Q: The target is an addiction module toxin of the HicA family from Caldithrix sp. RBG_13_44_9, and the binder is an antibody Fv with a heavy and a light chain, each numbered sequentially from its first residue.
Target sequence: MSGRATIDLKVVRKKLRKLGFEEFKGAKHEKWKHPDGRIVMLSRGNQDVGPTLLKSICSQAIIDVHTFLKT
Starting binder: VH: EVQLVESGGGLVKPGGSLRLSCAASGFTFSDSFMSWVRQTPEKRLEWVATILAGTNNKYFPDSVQGRFTISRDNAKNSLYLQMNSLRAEDTAVYYCARGRSYYHIYTMDSWGQGTTVTVSS VL: DIVMTQTPLSLSVTPGQPASISCKSSQSLLLSNGDNYLNWYLQKPGQSPQLLIYLASNRFSGVPDRFSGSGSGTDFTLKISRVEAEDVGVYYCLQIKQFPKTFGGGTKVEIK

Predicted structure:
């Protein structure tokens, strides 16, 4: 199946920062907060982000996947 | 065209309650962050409440925390503010305002005409 | 809470002349992404507020280019290069960096 591409989690973090999210230290899970109140939770780990996790991240960030990838 | 129409304002005695409504049209309501902002008789603007899209997380300043509740009904394109234990200092014109969540962050880029709440003995 | 201080409280401007409004925050509004989380609004007489400038310097859709925003950190300025009669009203800054979101006290602009 074409489209099984993954994204390095470091790239996802960079995109979240560009969008105005900042990491909230000290949480049990990796948590990113935006000034407008949005929260993105990432699973702990050094894993690449596949399509399912990417969709979840974008849902939490309230942004469509296409726009997120272009960030 | 974006439209926001507030209603439900009126005269109420201290300790009373009111429920404000905001009818929205001309945009995808369910994708929008919605806020209430009030303007005092002295013309000061004060943020009162925000409800996010999606998660419906809610935020309030200390001045209204525990007394006001914000809610939305995406099927009816409607935003609500339930105001309890009203005080004289809650007297104001109440506006609803739209925010967008993409890279243009929380902007309150469209406002309604306002509805007046007067809290007086 | 972030306190927003606007100066002057009012301006009286000859038509066609420039105007400048200051907004200072008690804390930096600059985030690590390089953006300043500050908006400017105009409330014309008898109307609700309308967005003019977002993220300190970006003109909102339909706003004339005589309006410009500048500044970073704690010091921000709104300029009107040539004031017109339709520009009268009260100008407010708003910080959107953190809750509670807080407005400046407003600057009234009139034509003399």
């Amino acid at each position: 199946m074409s489209g099984r591409a993954t994204i390095d989690l470091k790239v996802v973090r960079k995109k979240l920062r560009k969008l105005g999210f900042e990491e909230f230290k000290g949480a049990k899970h990796e948590k990113w907060k935006h000034p407008d109140g949005r929260i993105v939770m990432l699973s702990r780990g050094n894993q690449d982000v596949g399509p399912t996790l990417l969709k979840s991240i974008c849902s939490q960030a309230i942004i469509d996947v296409h726009t997120f990838l272009k960030t | 065209e974006v439209q926001l129409v507030e209603s439900g304002g009126g005269l109420v005695k201290p300790g009373g309650s009111l429920r404000l409504s905001c009818a929205a049209s001309g945009f995808t309501f369910s994708d929008s962050f919605m806020s209430w902002v009030r303007q005092t008789p002295e013309k000061r603007l004060e943020w009162v409440a925000t409800i996010l899209a999606g998660t419906n997380n809610k935020y309030f300043p200390d001045s209204v925390q525990g007394r006001f509740t914000i809610s939305r009904d995406n099927a009816k394109n409607s935003l609500y503010l339930q105001m309890n234990s009203l005080r004289a200092e809650d007297t104001a014109v109440y506006y609803c305002a739209r925010g967008r969540s993409y890279y243009h962050i929380y902007t309150m880029d469209s406002w309604g005409q306002g509805t007046t709440v007067t809290v007086s003995s | 809470d972030i306190v927003m201080t606007q100066t002057p409280l009012s301006l009286s401007v000859t038509p066609g002349q420039p105007a400048s409004i200051s907004c200072k925050s008690s804390q930096s509004l600059l985030l690590s992404n390089g953006d300043n989380y500050l908006n400017w609004y105009l409330q014309k007489p008898g109307q609700s507020p309308q967005l003019l400038i977002y993220l300190a310097s970006n003109r909102f859709s339909g706003v004339p280019d005589r309006f410009s925003g500048s500044g970073s950190g704690t010091d921000f300025t709104l300029k009107i290069s040539r004031v017109e009669a339709e520009d009268v009203g009260v100008y407010y800054c708003l910080q959107i960096k953190q809750f509670p979101k807080t407005f400046g006290g407003g600057t009234k602009v009139e034509i003399k």
Every structure and every effect on binding discussed here is computed; nothing has been measured.

Q: The first round makes two swaps in the starting design: heavy Ile105Leu in CDR-H3 and light Asn33His in CDR-L1. Would this variant bind the target better or worse than the incumbent?

A: Worse than the incumbent, by prediction, so the starting design stays. Light Asn33 uses its side chain to hydrogen-bond the backbone of the target's Lys18 and also rests against that residue. His33 loses this and lies against the target's Arg17 instead. Heavy Ile105 has no steady contact, and Leu105 only grazes the target's Leu19 and His34. Losing the Lys18 bond may be what hurts, but the two swaps can't be separated.

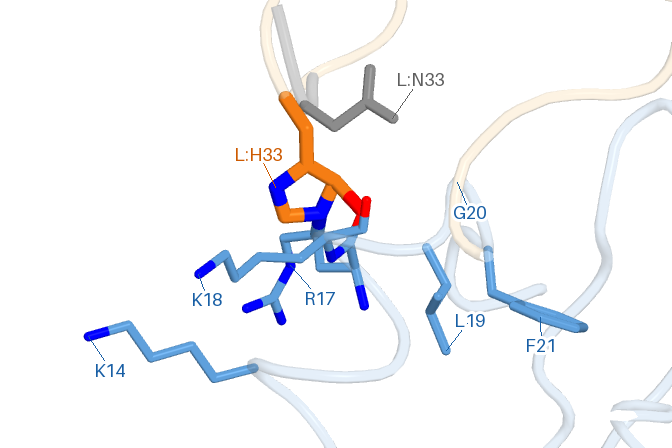
Light Asn33His with the target's Arg17, Lys18 and Leu19 among its neighbors; the old side chain is gray, the new one orange and the target's residues blue. Throughout, dashed lines are the polar contacts of just the one model drawn; the text follows the consensus of the predictions, so the two can differ.

Q: How is binding affected by heavy Leu52Met in CDR-H2 together with heavy Ile105Leu?

A: Negatively, the predictions say, and the incumbent holds. Heavy Leu52 lies against the target's Gly37 and Arg38. With Met52 and Leu105 in place, the model can't settle on a reliable placement, so there are no new contacts to read. Met is also greasy but more flexible than Leu, which may suit this spot less well. Leu105 could equally be responsible.

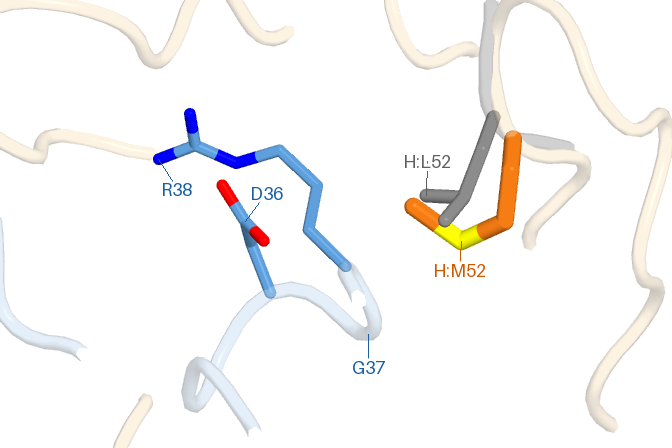
Heavy Leu52Met beside the target's Asp36, Gly37 and Arg38.

Q: What happens to binding when the incumbent carries heavy Leu52Asn alone?

A: Binding probably deteriorates, and the swap is dropped. Leu52's contact with the target's Gly37 and Arg38 disappears, and Asn52 finds no steady partner. This is a single swap, so the loss belongs to position 52. The likely reason is that a smaller, polar side chain can't replace leucine's greasy contact.

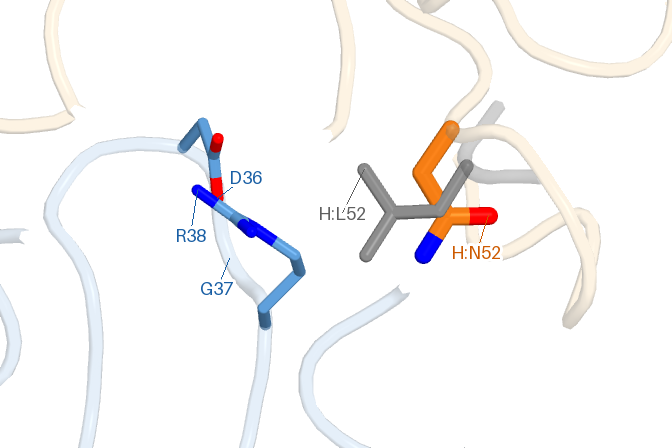
Heavy Leu52Asn beside the target's Asp36, Gly37 and Arg38.

Q: Would light Ser32Arg, in CDR-L1, bind better or worse than the incumbent?

A: Neither; it is predicted to be about the same, and the incumbent is kept. Ser32 bonds to the target's Glu22 twice, through its backbone and through its side chain. Arg32 keeps only the backbone bond. Arginine's positive charge near the acidic Glu22 may make up for the lost side-chain bond, though no salt bridge appears in the model.

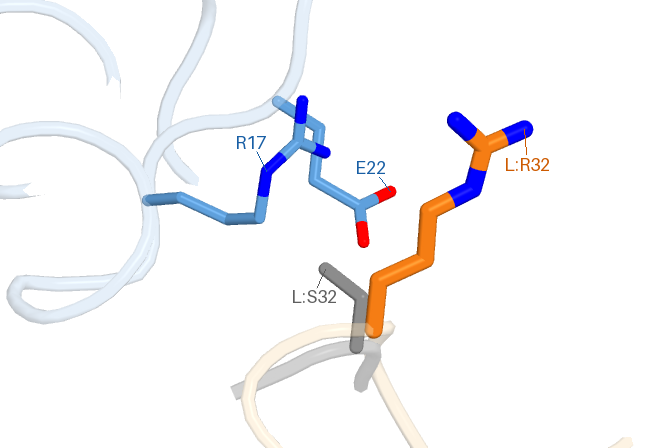
Light Ser32Arg with the target's Arg17 and Glu22.

Q: How is binding affected by heavy Ile105Pro and light Leu31Ser, made together?

A: It isn't, really, according to the predictions, and the incumbent stays. Light Leu31 sits against the target's Glu22 and Pro35, while the smaller Ser31 just grazes Glu22. Light Ser32 also loses its side-chain bond to Glu22. In return, heavy Pro105 rests on the target's His34, and light Phe99 reaches the target's Gly37. These gains and losses may cancel out, so neither swap can be called neutral by itself.

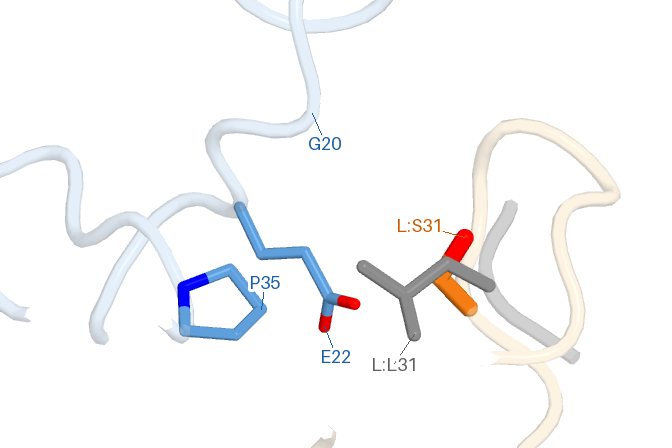
Light Leu31Ser with the target's Gly20, Glu22 and Pro35.

Q: What happens to binding with heavy Tyr102Phe in CDR-H3 and light Asn33Phe in CDR-L1?

A: Binding probably deteriorates, and by a large margin, so neither swap is kept. Heavy Tyr102 makes only slight contact with the target's Arg38, whereas light Asn33 holds the backbone of the target's Lys18. The variant has no trustworthy placement. Phenylalanine's side chain can't hydrogen-bond, so Asn33Phe is the more likely culprit, but the pair leaves that unproven.

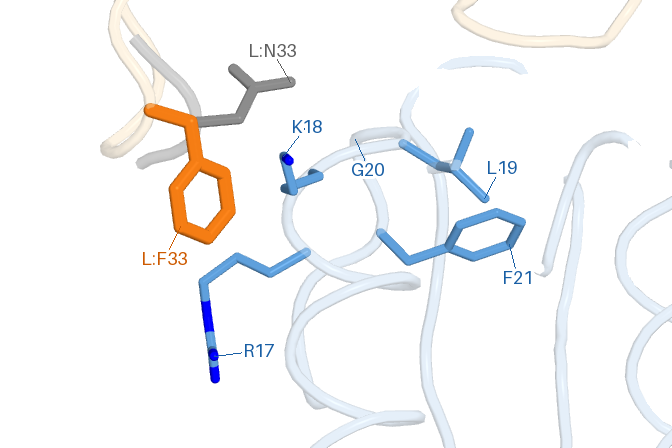
Light Asn33Phe, laid onto the earlier design's pose, near the target's Arg17, Lys18 and Leu19.

Q: Would light Ile96Val plus light Lys97Tyr, both in CDR-L3, bind better or worse than the incumbent?

A: About the same, by prediction, and the incumbent is unchanged. Before and after, both positions make only marginal contact with the target's Pro35. With so little resting on either side chain, there is probably little to lose or gain.

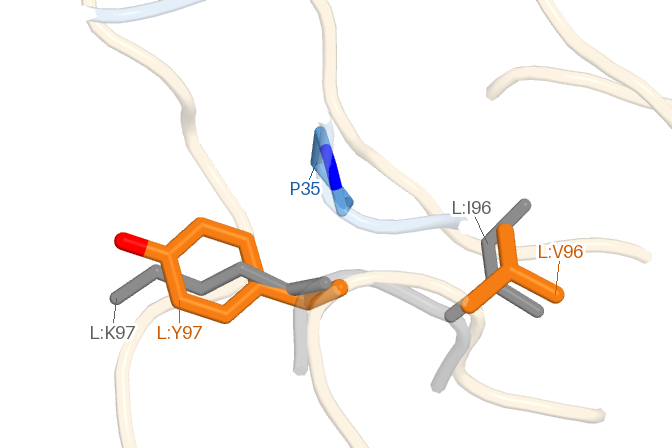
Light Ile96Val and Lys97Tyr beside the target's Pro35.

Q: How is binding affected by heavy Phe33Trp in CDR-H1?

A: Negatively, and the predicted loss is large, so Phe33 stays. Phe33 nestles against the target's Asp36, Arg38 and Ile62. With Trp33 there is no dependable placement to compare. Since this swap is made alone, the loss is tied to it. Tryptophan is aromatic too, so its extra bulk is the likelier problem.

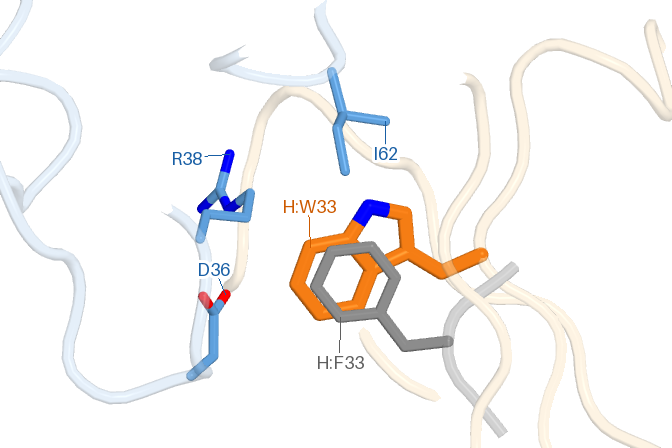
Heavy Phe33Trp with the target's Asp36, Arg38 and Ile62.

Q: What happens to binding when the binder carries heavy Arg100Pro in CDR-H3?

A: Binding probably stays level, and the incumbent remains. Arg100 has no steady contact, while Pro100 leans on the target's Asp36. Heavy Tyr102 also settles against the target's Ile62, but light Asn33 loses its bond to the backbone of the target's Lys18. The new contacts may simply offset the lost one.

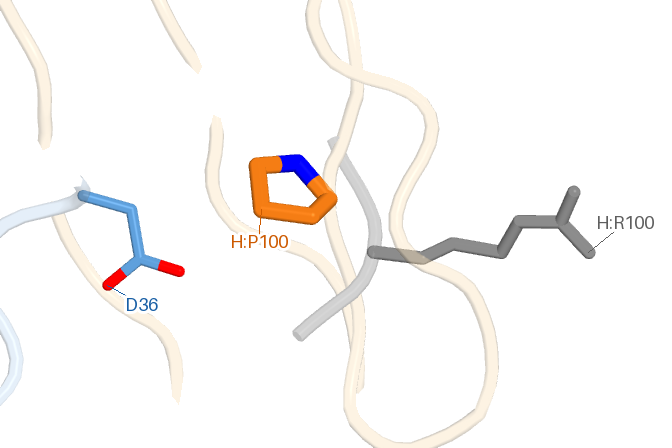
Heavy Arg100Pro beside the target's Asp36.

Q: Would heavy Ser101Thr, also in CDR-H3, bind better or worse than the incumbent?

A: Better than the incumbent, by prediction, so Thr101 is carried forward. The new side chain isn't touching the target steadily; Ser101 had only grazed Arg38 and Ile62. The changes lie elsewhere in the loop. The backbones of heavy His104 and Tyr106 now bond to the target's Arg38 and Asp36 respectively, and Tyr106 also rests on Arg38. Light Asn33 loses its Lys18 bond in this model. The added loop contacts may explain the gain, but the contacts don't show how threonine brings them about.

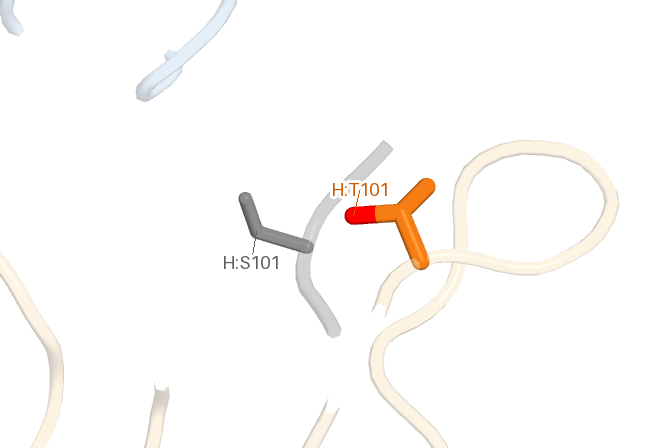
Heavy Ser101Thr, with the old binder laid onto the new pose; no target residue is close enough to be drawn.

Q: With Thr101 in the incumbent, how is binding affected by light Ser32Thr and light Tyr37Asp, both in CDR-L1?

A: Negatively, with a large predicted loss, and both are discarded. Ser32 bonds to the target's Glu22, and Tyr37 lies against the target's Pro35. The variant has no reliable placement. Asp37 swaps a large aromatic ring for a small negative charge, a poor match for proline and a plausible cause. Ser32Thr is the milder change, but it isn't cleared.

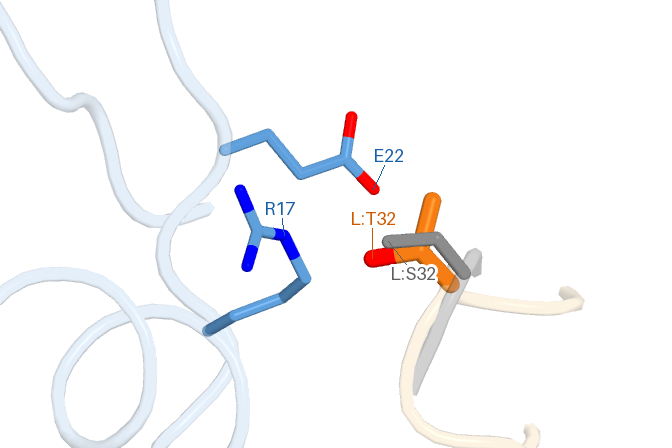
Light Ser32Thr with the target's Arg17 and Glu22.

Q: What happens to binding with heavy Ile105Val and light Lys97Arg?

A: Binding probably improves, and both swaps join the incumbent. Heavy Ile105, which now touches the target's His34 and Asp36, becomes a Val105 that keeps only His34. Light Lys97 had scarcely met Pro35, but Arg97 forms a salt bridge with the target's Glu22. Light Leu31 also gains contact with the target's Gly20. The new pairing of opposite charges is an attractive explanation, though the round doesn't separate it from Ile105Val.

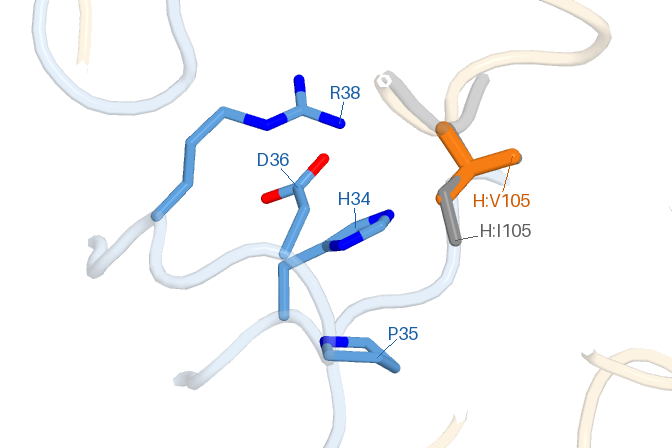
Heavy Ile105Val with the target's His34, Asp36 and Arg38 among its neighbors.

Q: Would light Asn33Asp plus light Lys101Phe bind better or worse than this new incumbent?

A: Far worse, the predictions say, so neither is adopted. In the incumbent, the side chains of Asn33 and Lys101 hydrogen-bond the backbones of the target's Lys18 and Pro35. The variant has no trustworthy placement. Phe101 can't make a side-chain hydrogen bond, which may contribute. The contacts don't explain how much Asp33 adds to the damage.

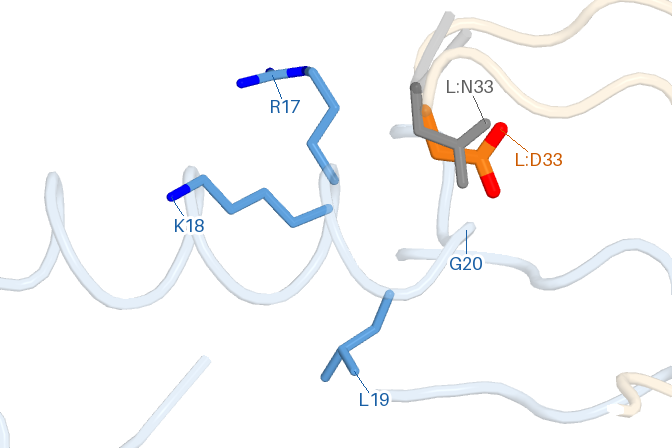
Light Asn33Asp, laid onto the earlier design's pose, near the target's Arg17, Lys18 and Leu19.

Q: How is binding affected by light Leu31Gln and light Arg97Lys?

A: Not noticeably, by prediction, and the incumbent keeps Leu31 and Arg97. Gln31 still lies against the target's Glu22 and Pro35, and its side chain now bonds to the backbone of Gly20. Lys97 gives up the salt bridge with Glu22 and only skims Pro35. Light Tyr37 also gains contact with the target's His34. Glutamine's new bond may compensate for the lost salt bridge.

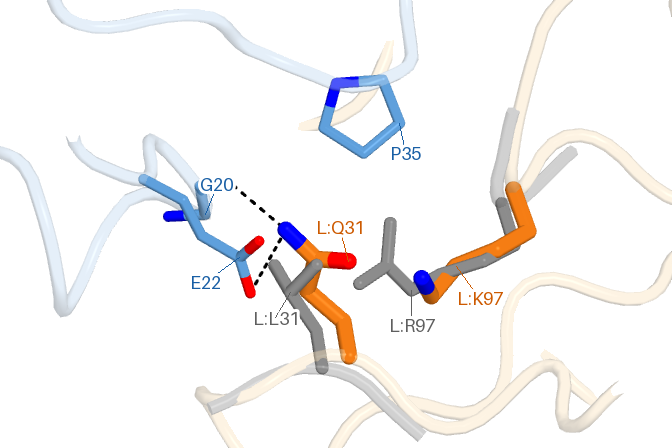
Light Leu31Gln and Arg97Lys with the target's Gly20, Glu22 and Pro35.

Q: What happens to binding with heavy Ala53Ser in CDR-H2 and light Tyr37Met in CDR-L1?

A: Binding probably improves, and both are carried forward. Heavy position 53 makes the same faint contact with the target's Ile62 as before, and light Met37 lies against Pro35 just as Tyr37 did. The additions are nearby: heavy Thr55 reaches Ile62, and light Ser32 now rests against Glu22. Those contacts may help, but they don't reveal which swap matters.

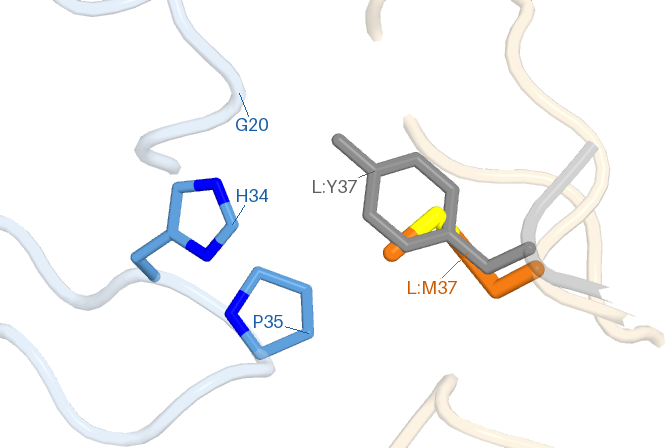
Light Tyr37Met with the target's Gly20, His34 and Pro35.

Q: Which design comes out on top, and how does it compare with the start?

A: The incumbent from this last round, predicted to bind far better than the starting design. It carries heavy Ala53Ser, Ser101Thr and Ile105Val, and light Tyr37Met and Lys97Arg.
Final binder: VH: EVQLVESGGGLVKPGGSLRLSCAASGFTFSDSFMSWVRQTPEKRLEWVATILSGTNNKYFPDSVQGRFTISRDNAKNSLYLQMNSLRAEDTAVYYCARGRTYYHVYTMDSWGQGTTVTVSS VL: DIVMTQTPLSLSVTPGQPASISCKSSQSLLLSNGDNMLNWYLQKPGQSPQLLIYLASNRFSGVPDRFSGSGSGTDFTLKISRVEAEDVGVYYCLQIRQFPKTFGGGTKVEIK

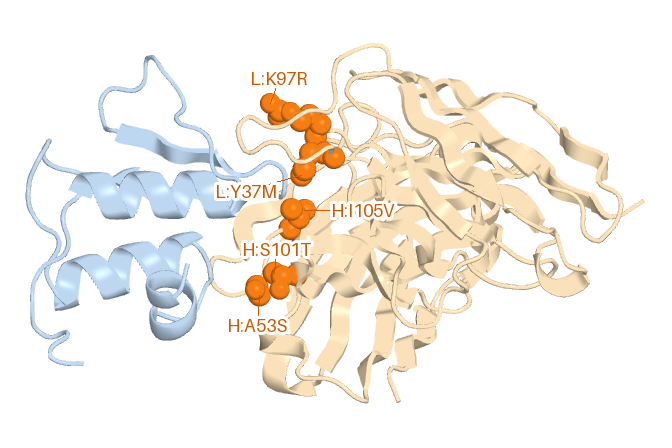
The whole final complex, with the target pale blue, the binder pale orange and the side chains that differ from the start shown as orange spheres.

Q: So what does this target want from a binder?

A: The predictions favor a greasy heavy-chain center. Keep phenylalanine at heavy 33, against Asp36, Arg38 and Ile62, and avoid tryptophan there. Keep leucine at heavy 52: asparagine is predicted to be worse by itself, and methionine is worse in a pair. In CDR-H3, Thr101 is favored on its own evidence, with backbone bonds from His104 and Tyr106 to the target's strand and the loop beside it. At heavy 105, valine appears in an improved pair and leucine in two worse ones, so that preference is tentative.

On the light chain, polar and charged groups matter alongside greasy ones. Asn33 holds the Lys18 backbone, and histidine, phenylalanine and aspartate all appear in worse pairs, so it is best left alone. Lys101, which bonds to the Pro35 backbone, also looks worth keeping. Glu22 suits Ser32 and a positive charge at 97, although arginine at 32 is level and the salt bridge from Arg97 isn't proven essential. Position 37 seems to want a sizeable, uncharged side chain against Pro35, with aspartate a risk. Position 31 looks more forgiving, though it was only changed alongside other residues.